# Side-chain edits in a minibinder against the molybdopterin synthase sulfur carrier subunit

The target is a bacterial molybdopterin synthase sulfur carrier subunit.

Target sequence: MDVSVQMFAVARDLTGCDSLTMAVPDGANVALLREQLFARFPALAAVAGSLQFAVDQEYANDSTPLVPGQEIAIIPPVSGG

Starting binder sequence: HLSKDEIIEKLEEVAARENAELLADTRQAVRNMRARGRSAAQILRLLKIIFEAYGYNFDRVVEEIENQ

The two are predicted to dock like this:
């Protein structure tokens, strides 16, 4: 199944793209998507423990199931105060 | 009284004054969401996540926009 992934902030810089379509196995969850993203873009390892995923405009955890056509946003850490 | 689309335009202006990376992320979110036919309400939900990741209180920013 295909999902749409948007890269923000440093994730955009590390991957060189602002959006892409990812093909994931049917029944995949966020954990599997994270694994495939890091396999495709090893440079994301620089922020690996800090990336958060939003699914359809809500923060999600690794157990969140995915369905076709969902929008994923990759929210890396940004500088805080 | 501002529409959601007007609030989105004002949020782009806030980002432009505050932080170039925030502006880039805001414009990307609006562009991509509109291209996929998403509503202004859906765009605002994503912008809340983005602004709060940068340390802003999104609800306060919107309140200030509406009180101009």
């Amino acid at each position: 199944m295909d999902v749409s992934v948007q890269m923000f902030a440093v994730a955009r810089d590390l991957t060189g793209c602002d959006s892409l379509t990812m093909a994931v196995p049917d029944g995949a969850n966020v954990a599997l998507l994270r694994e495939q993203l890091f396999a495709r873009f090893p440079a994301l390892a620089a922020v690996a423990g800090s990336l958060q995923f939003a699914v359809d405009q809500e923060y999600a955890n690794d157990s969140t199931p995915l369905v076709p056509g969902q929008e994923i946003a990759i929210i890396p850490p940004v500088s805080g105060g | 009284h501002l529409s959601k689309d007007e609030i989105i335009e004002k949020l782009e202006e806030v980002a432009a004054r505050e932080n170039a990376e925030l502006l880039a992320d805001t414009r990307q979110a609006v562009r991509n969401m509109r291209a996929r036919g998403r509503s202004a309400a859906q765009i605002l939900r994503l912008l809340k996540i983005i602004f709060e990741a940068y340390g802003y209180n999104f609800d306060r920013v919107v309140e200030e926009i509406e009180n101009q």

Every structure and every effect on binding described here comes from computation rather than measurement.

## 1. A29Q and R45T

In the starting binder, A29 in helix 2 rests against target F8, and R45 in helix 3 against target Q57. Combining A29Q with R45T is predicted to impair binding severely.

The variant cannot be placed reliably on the target, so its contacts are unknown. Glutamine may be too large for the space beside target F8, although losing the arginine could also matter. The starting design remains the running best.

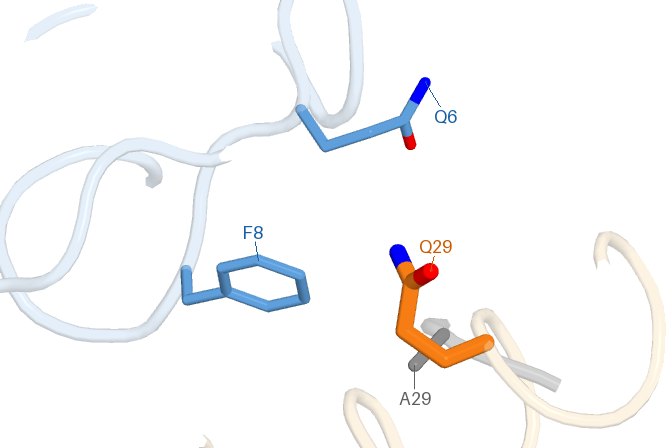
A29Q near target Q6 and F8, with the old side chain in gray, the new one in orange and target residues in blue. Each close-up shows one of several predicted models, with close polar atoms joined by dashes; the text counts only contacts that most of the models share.

## 2. I49L and I50L

Two helix 3 isoleucines become leucines. Binder I49 lies against target Q57, E58, Y59 and I75, while I50 meets target F8. The variant is expected to be a stronger binder and becomes the running best.

L49 retains target Q57 and Y59, and L50 retains target F8. With no new partners, the contacts do not explain the gain. Leucine branches farther from the backbone and favors helices more than isoleucine does, which may improve the fit or steady helix 3.

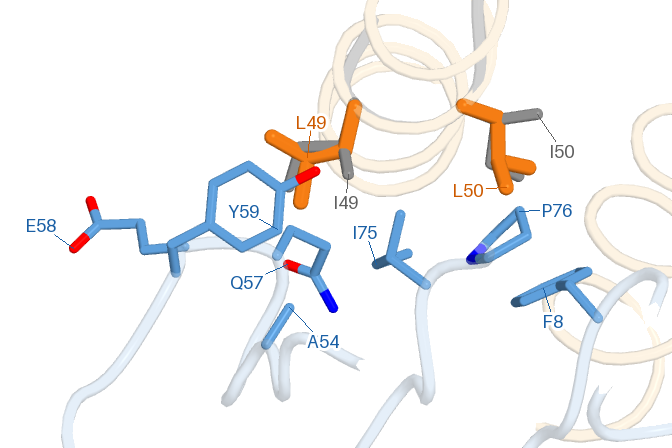
I49L and I50L with target residues including F8, Q57, Y59 and I75.

## 3. E21R and L50S

E21R reverses a helix 2 charge that touches target A9 and sits near the similarly negative target D13. L50S replaces a leucine contacting target F8. Together they are expected to reduce affinity, and neither is kept.

R21 keeps target A9 and forms a salt bridge with target D13, but S50 only grazes target I75, and binder D25 no longer packs against target A9. Losing nonpolar cover on target F8 probably outweighs the better charge pairing.

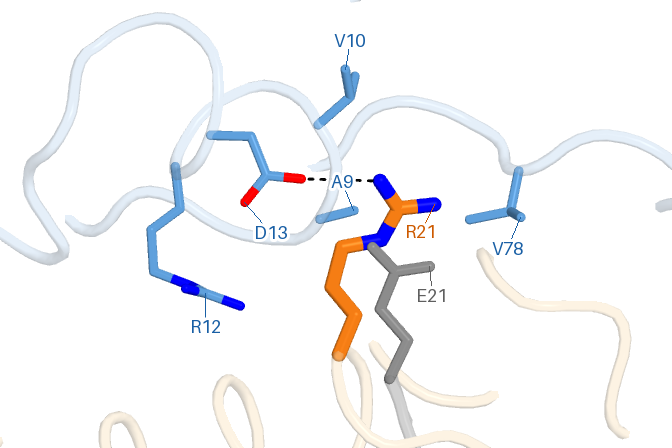
E21R beside target A9, R12 and D13.

## 4. N32V and Y54H

N32V removes a helix 2 amide that hydrogen-bonds to target Q6. Y54H shrinks a helix 3 ring that, in the running best, only brushes target A9 and P76. The pair is predicted to improve binding, and both edits are carried forward.

V32 lies against target Q6 and S19, and H54 against target V78. Binder Q28 gains a hydrogen bond to target Q6, while binder M33 and R36 gain packing against target E71 and S4, respectively. Helix 2 may sit more snugly on the target's strands, though neither edit can be credited alone.

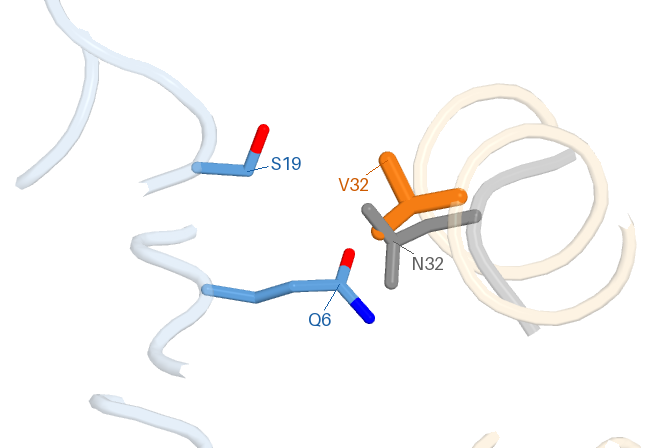
N32V next to target Q6 and S19.

## 5. D25Y and R31Y

Tyrosine replaces two charged residues of helix 2. D25 touches target F8 and A9, hydrogen-bonds to the backbone of the latter and pairs with target R12. R31 pairs with target D18. The variant is expected to be a much weaker binder and is discarded.

Y25 contacts target F8, A9 and P76, while Y31 finds no lasting partner. Both salt bridges and the backbone hydrogen bond disappear, and aromatic packing apparently cannot replace them.

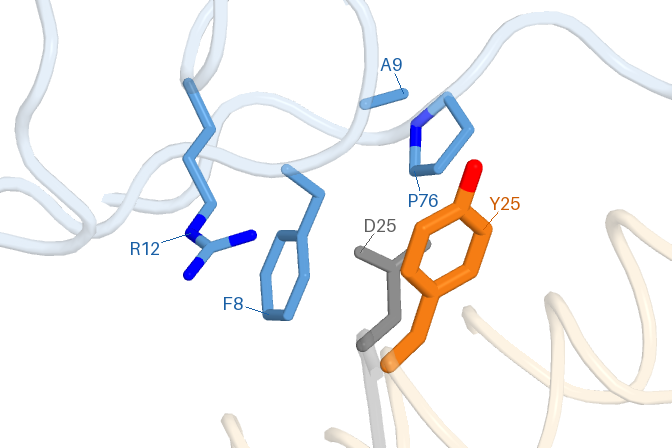
D25Y among target F8, A9, R12 and P76.

## 6. R36K and L49F

R36K alters a helix 2 arginine that touches target S4, hydrogen-bonds to the target V5 backbone and pairs with target E71. L49F enlarges the residue facing target Q57, Y59 and I75. This combination is predicted to be highly damaging and is not retained.

K36 preserves the salt bridge but bonds to target S4 instead of V5. F49 adds target A54 and E58, while binder R45 loses a hydrogen bond to target Q57 and L50 leaves target I75. The ring may gain its contacts by displacing its neighbors.

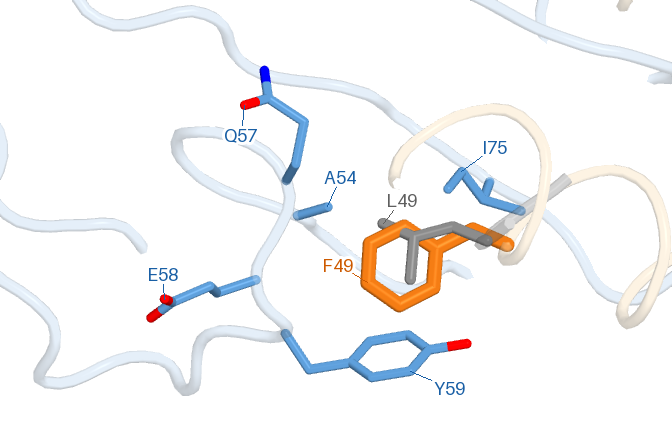
L49F with target A54, Q57, E58, Y59 and I75.

## 7. A24G and L46Y

A24G trims a helix 2 residue that scarcely reaches target R12, and L46Y replaces a helix 3 leucine resting on target F8. The edits are expected to hurt binding greatly, so the running best stands.

G24 remains peripheral. Y46 trades target F8 for target Q57, E71 and A73, bonding to the E71 backbone, while binder R36 loses target S4 and V5. Tyrosine may wedge the interface apart, and glycine may loosen the helix.

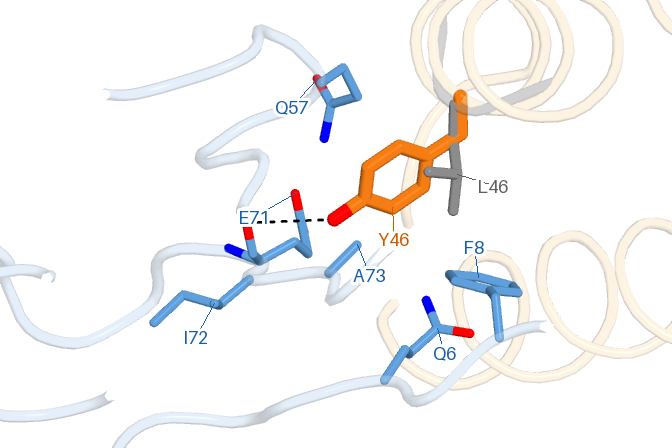
L46Y near target F8, Q57, E71 and A73.

## 8. Q28A and A53Y

Q28A truncates a helix 2 glutamine that hydrogen-bonds to target Q6 and R12 and to the backbone of target M7 and D18, and also lies against target F8. A53Y enlarges a helix 3 residue that skims target Y59, I75 and V78. Affinity is expected to fall sharply, and both edits are dropped.

Y53 spreads across target A9 and I75 through V78, but A28 makes only marginal contact. The added packing seems unable to compensate for the lost hydrogen bonds, and the tyrosine could itself shift the binder.

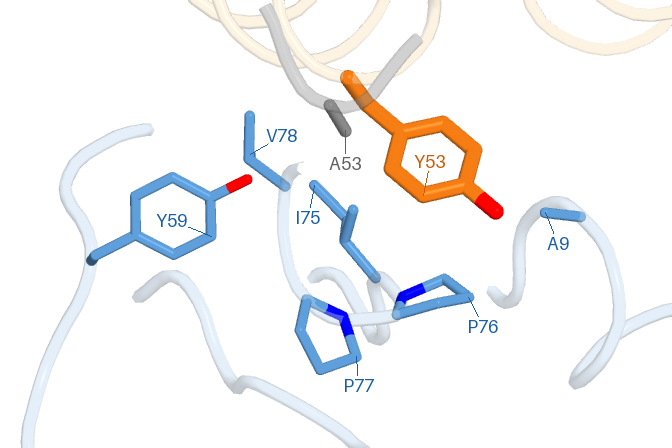
A53Y alongside target A9, I75, P76, P77 and V78.

## 9. M33S and H54V

M33S shortens a helix 2 side chain lying against target E71, and H54V replaces the ring touching target V78. The variant is predicted to impair binding and is set aside.

S33 hydrogen-bonds to target Q6, and V54 hardly reaches target V78, although binder A53 gains a backbone hydrogen bond to that residue. The new polar bonds probably offer less than the packing of the longer side chains.

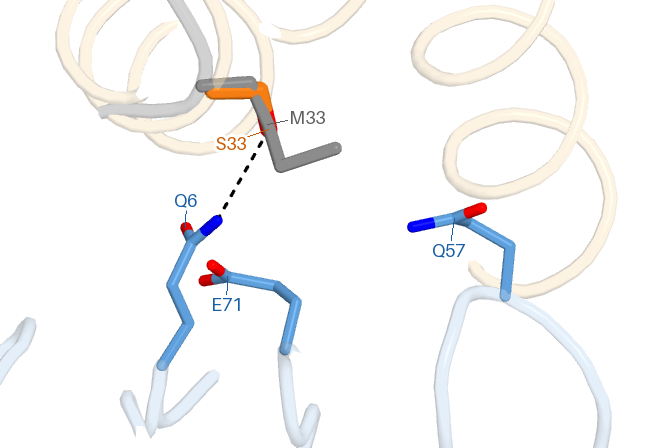
M33S near target Q6, Q57 and E71.

## 10. R36K and L50I

R36K again replaces the arginine engaging target S4, V5 and E71. This time it accompanies L50I, which restores the starting residue where leucine touches target F8 and I75. A weaker binder is expected, and the running best is unchanged.

K36 bonds to target S4 and pairs with target E71, but misses the target V5 backbone. I50 keeps target F8 and loses I75. Lysine likely cannot span as many partners as arginine. The milder loss than in variant 6 suggests that, alongside K36, L49F costs more than L50I.

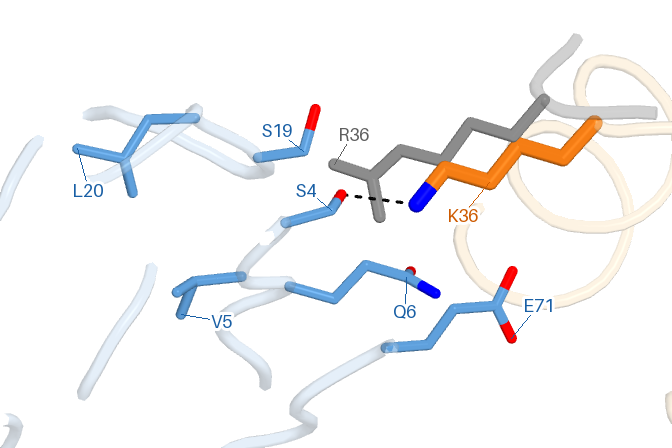
R36K with target residues including S4, V5 and E71.

## 11. Q28R and L49F

Q28R puts a positive charge where glutamine hydrogen-bonds to target Q6, M7, R12 and D18. L49F replaces the leucine against target Q57, Y59 and I75. The pair is predicted to be severely damaging and is rejected.

No dependable binding arrangement emerges. Arginine could crowd the site and repel target R12, but F49 also appears in the unfavorable variant 6, so either edit may be responsible.

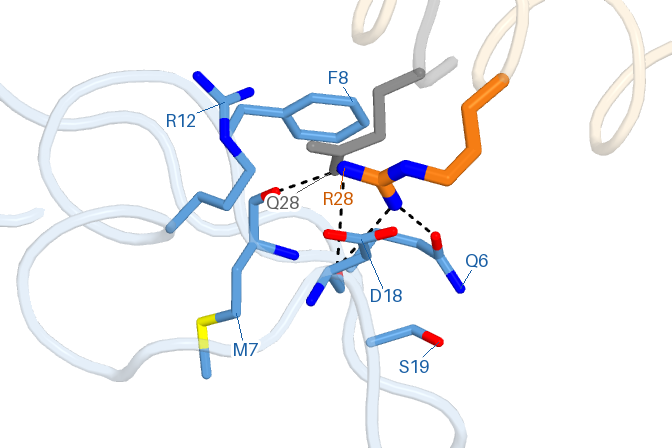
Q28R among target Q6, M7, F8, R12 and D18.

## 12. A29L and L46K

Binder A29 and L46 both touch target F8, from different helices. A29L adds bulk, and L46K adds charge. These edits are expected to reduce affinity greatly, and neither is adopted.

The modelled complex is too uncertain for contacts to be assigned. Plausibly, leucine overfills the space at position 29, while lysine is costly to bury near the aromatic ring.

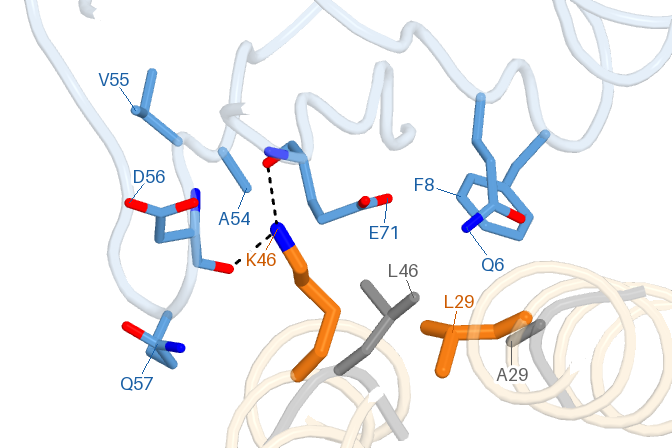
L46K and A29L near target Q6, F8, Q57 and E71.

## 13. Q28M and R36S

Q28M puts a similarly sized nonpolar chain in place of the amide bonded to target Q6, M7, R12 and D18. R36S shortens the residue engaging target S4, V5 and E71. The variant is expected to be a far weaker binder and goes no further.

M28 fits against target Q6, F8 and D18 without hydrogen bonds. S36 hydrogen-bonds to target E71 but cannot form a salt bridge. Filling the space at position 28 may not be enough, although the two losses cannot be separated.

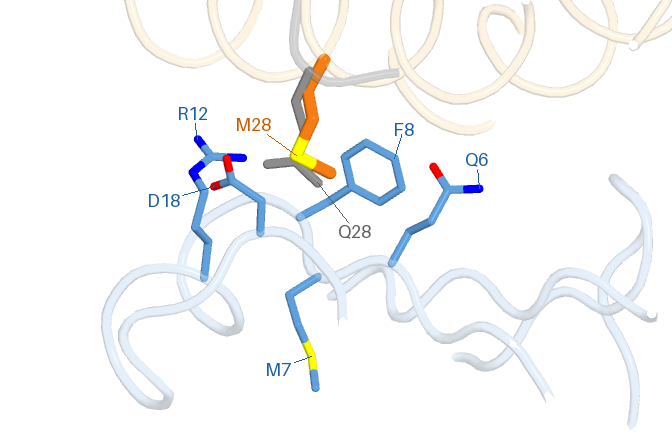
Q28M beside target Q6, M7, F8, R12 and D18.

## 14. A29I and V32S

A29I enlarges the alanine facing target F8, while V32S introduces a hydroxyl where valine meets target Q6 and S19. The combination is predicted to impair binding markedly and is discarded.

I29 still touches target F8, and S32 hydrogen-bonds to target Q6. Farther along helix 2, M33 loses target E71, and R36 loses target S4 and V5. This pattern suggests that the bulkier residue props the helix away from the target's strands.

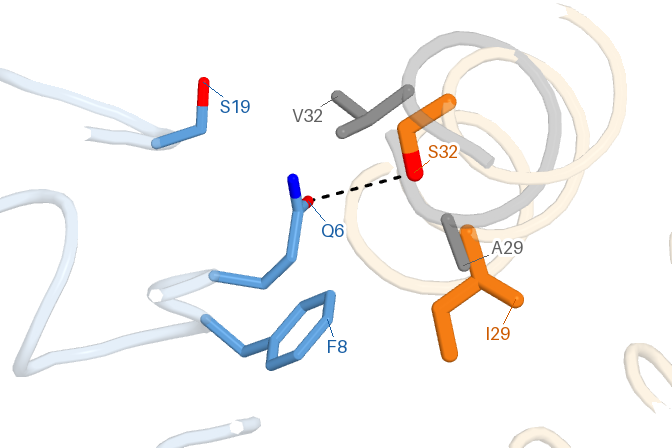
V32S and A29I with target Q6, F8 and S19.

## 15. A24V and L46Y

L46Y again replaces a leucine on target F8, now with A24V at the position that brushes target R12. The edits are expected to hurt binding substantially and are not carried forward.

V24 makes fuller contact with target R12. Y46 again turns to target Q57, A73 and the E71 backbone, and binder R36 loses its bond to target V5. A large loss with either glycine or valine at position 24 points to the shared tyrosine as the likely cause.

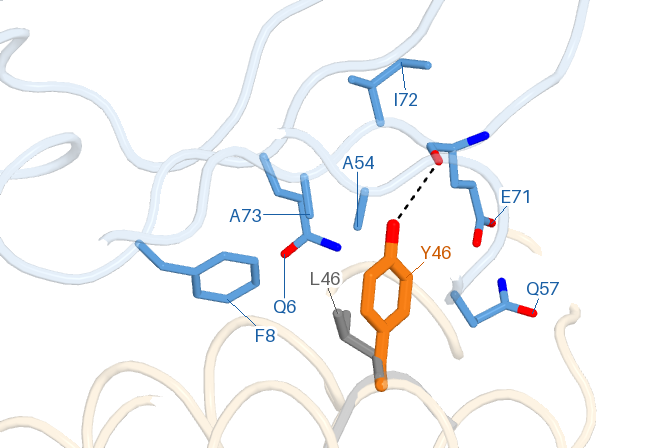
L46Y amid target F8, A54, Q57, E71 and A73.

## 16. R36M and Q42E

R36M removes the charged group from a residue contacting target S4, V5 and E71. Q42E adds a negative charge at a helix 3 position that just reaches target Q57. The pair is predicted to be very damaging, leaving the running best in place.

The binder has no trustworthy placement, so any explanation is tentative. Methionine cannot pair with target E71, and both edits make the binder more negative opposite a surface that already carries acidic residues.

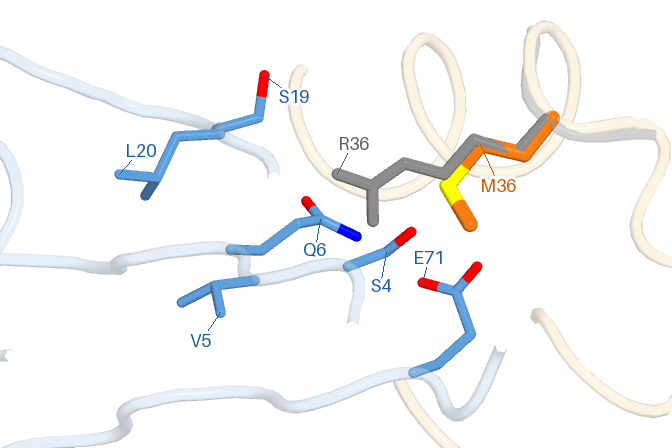
R36M, laid onto the earlier design's pose, near target S4, V5 and E71.

## 17. A29V and L50A

A29V enlarges one neighbor of target F8, and L50A shrinks another that also touches target I75. The variant is expected to reduce affinity steeply and is dropped.

V29 stays against target F8, but A50 has no persistent contact. Binder V32, M33 and R36 lose packing against target S19, E71 and S4, respectively. Bulk added on one side of the ring apparently does not replace bulk removed from another.

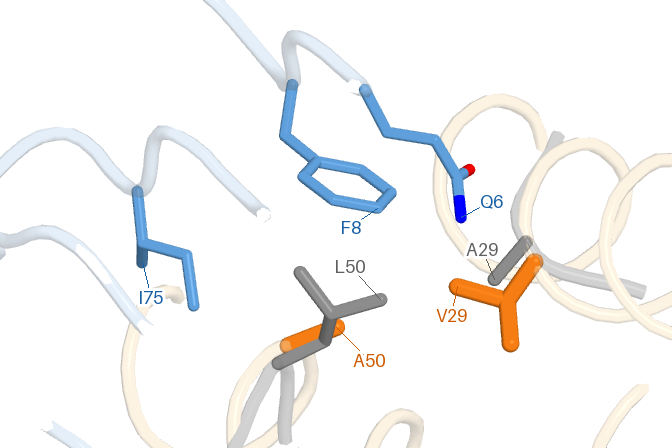
A29V and L50A around target Q6, F8 and I75.

## 18. L46M and H54Y

L46M substitutes an unbranched chain for the leucine on target F8. H54Y restores the starting tyrosine where histidine touches target V78. The result is expected to be a weaker binder, and neither edit is kept.

Y54 maintains contact with target V78. M46 leaves target F8 for Q57 and A73, and binder R36 loses its bond to target V5. The same changes accompany Y46, suggesting that leucine's shape matters as well as its nonpolar character.

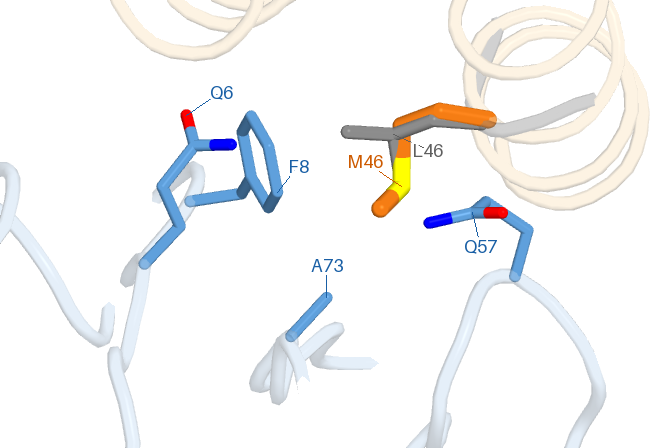
L46M next to target Q6, F8, Q57 and A73.

## 19. E12I and E21I

Two binder glutamates become isoleucines. E12 in helix 1 has no sustained target contact, while E21 touches target A9 and lies near the negative target D13. The pair is predicted to be advantageous and joins the running best.

I12 remains out of contact. I21 keeps target A9 without placing a like charge beside target D13. Relief of that repulsion is the likeliest explanation, although an effect of I12 on the binder's fold cannot be excluded.

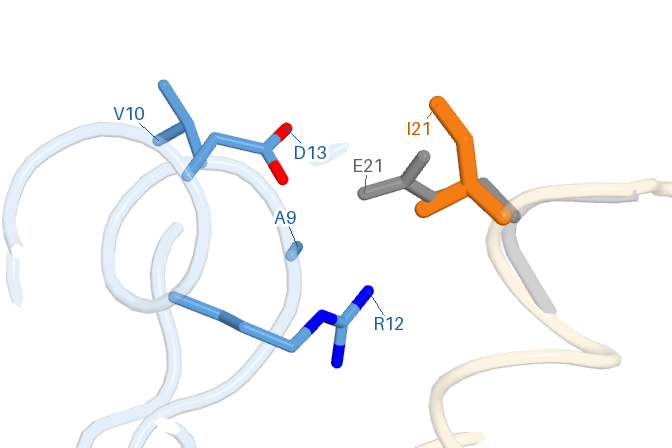
E21I beside target A9, V10, R12 and D13.

## The resulting design and what the predictions favor

Variant 19 is the best design overall. It carries E12I, E21I, N32V, I49L, I50L and Y54H, has a confidently modelled interface, and is predicted to bind far better than the starting design.

Final binder sequence: HLSKDEIIEKLIEVAARENAILLADTRQAVRVMRARGRSAAQILRLLKLLFEAHGYNFDRVVEEIENQ

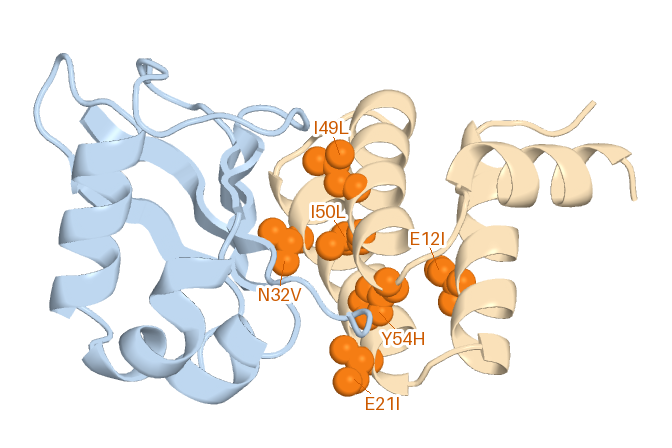
The whole final complex, with the target in pale blue, the binder in pale orange and side chains that differ from the start as orange spheres.

Because all edits come in pairs, preferences at single positions are inferences. The predictions favor a close nonpolar fit around target F8, with a small alanine at binder position 29 and leucines at 46 and 50. Binder L49 extends this surface over target Q57, Y59 and I75.

Beside that patch, they favor specific polar groups. Binder Q28 hydrogen-bonds to target side chains and backbone, and D25 engages target R12 and the A9 backbone. Binder R31 pairs with target D18, while R36 and the unedited R38 pair with target E71. Packing completes the interface, with V32 against target Q6 and S19, M33 against target Q57 and E71, H54 against target V78, and an uncharged I21 against target A9.

The predictions disfavor larger residues at binder position 29, aromatic rings at 46 or 49, small residues at 50, and probably a negative charge near target D13. They also argue against giving up the hydrogen bonds and salt bridges of binder D25, Q28 and R36, even when a variant gains packing elsewhere.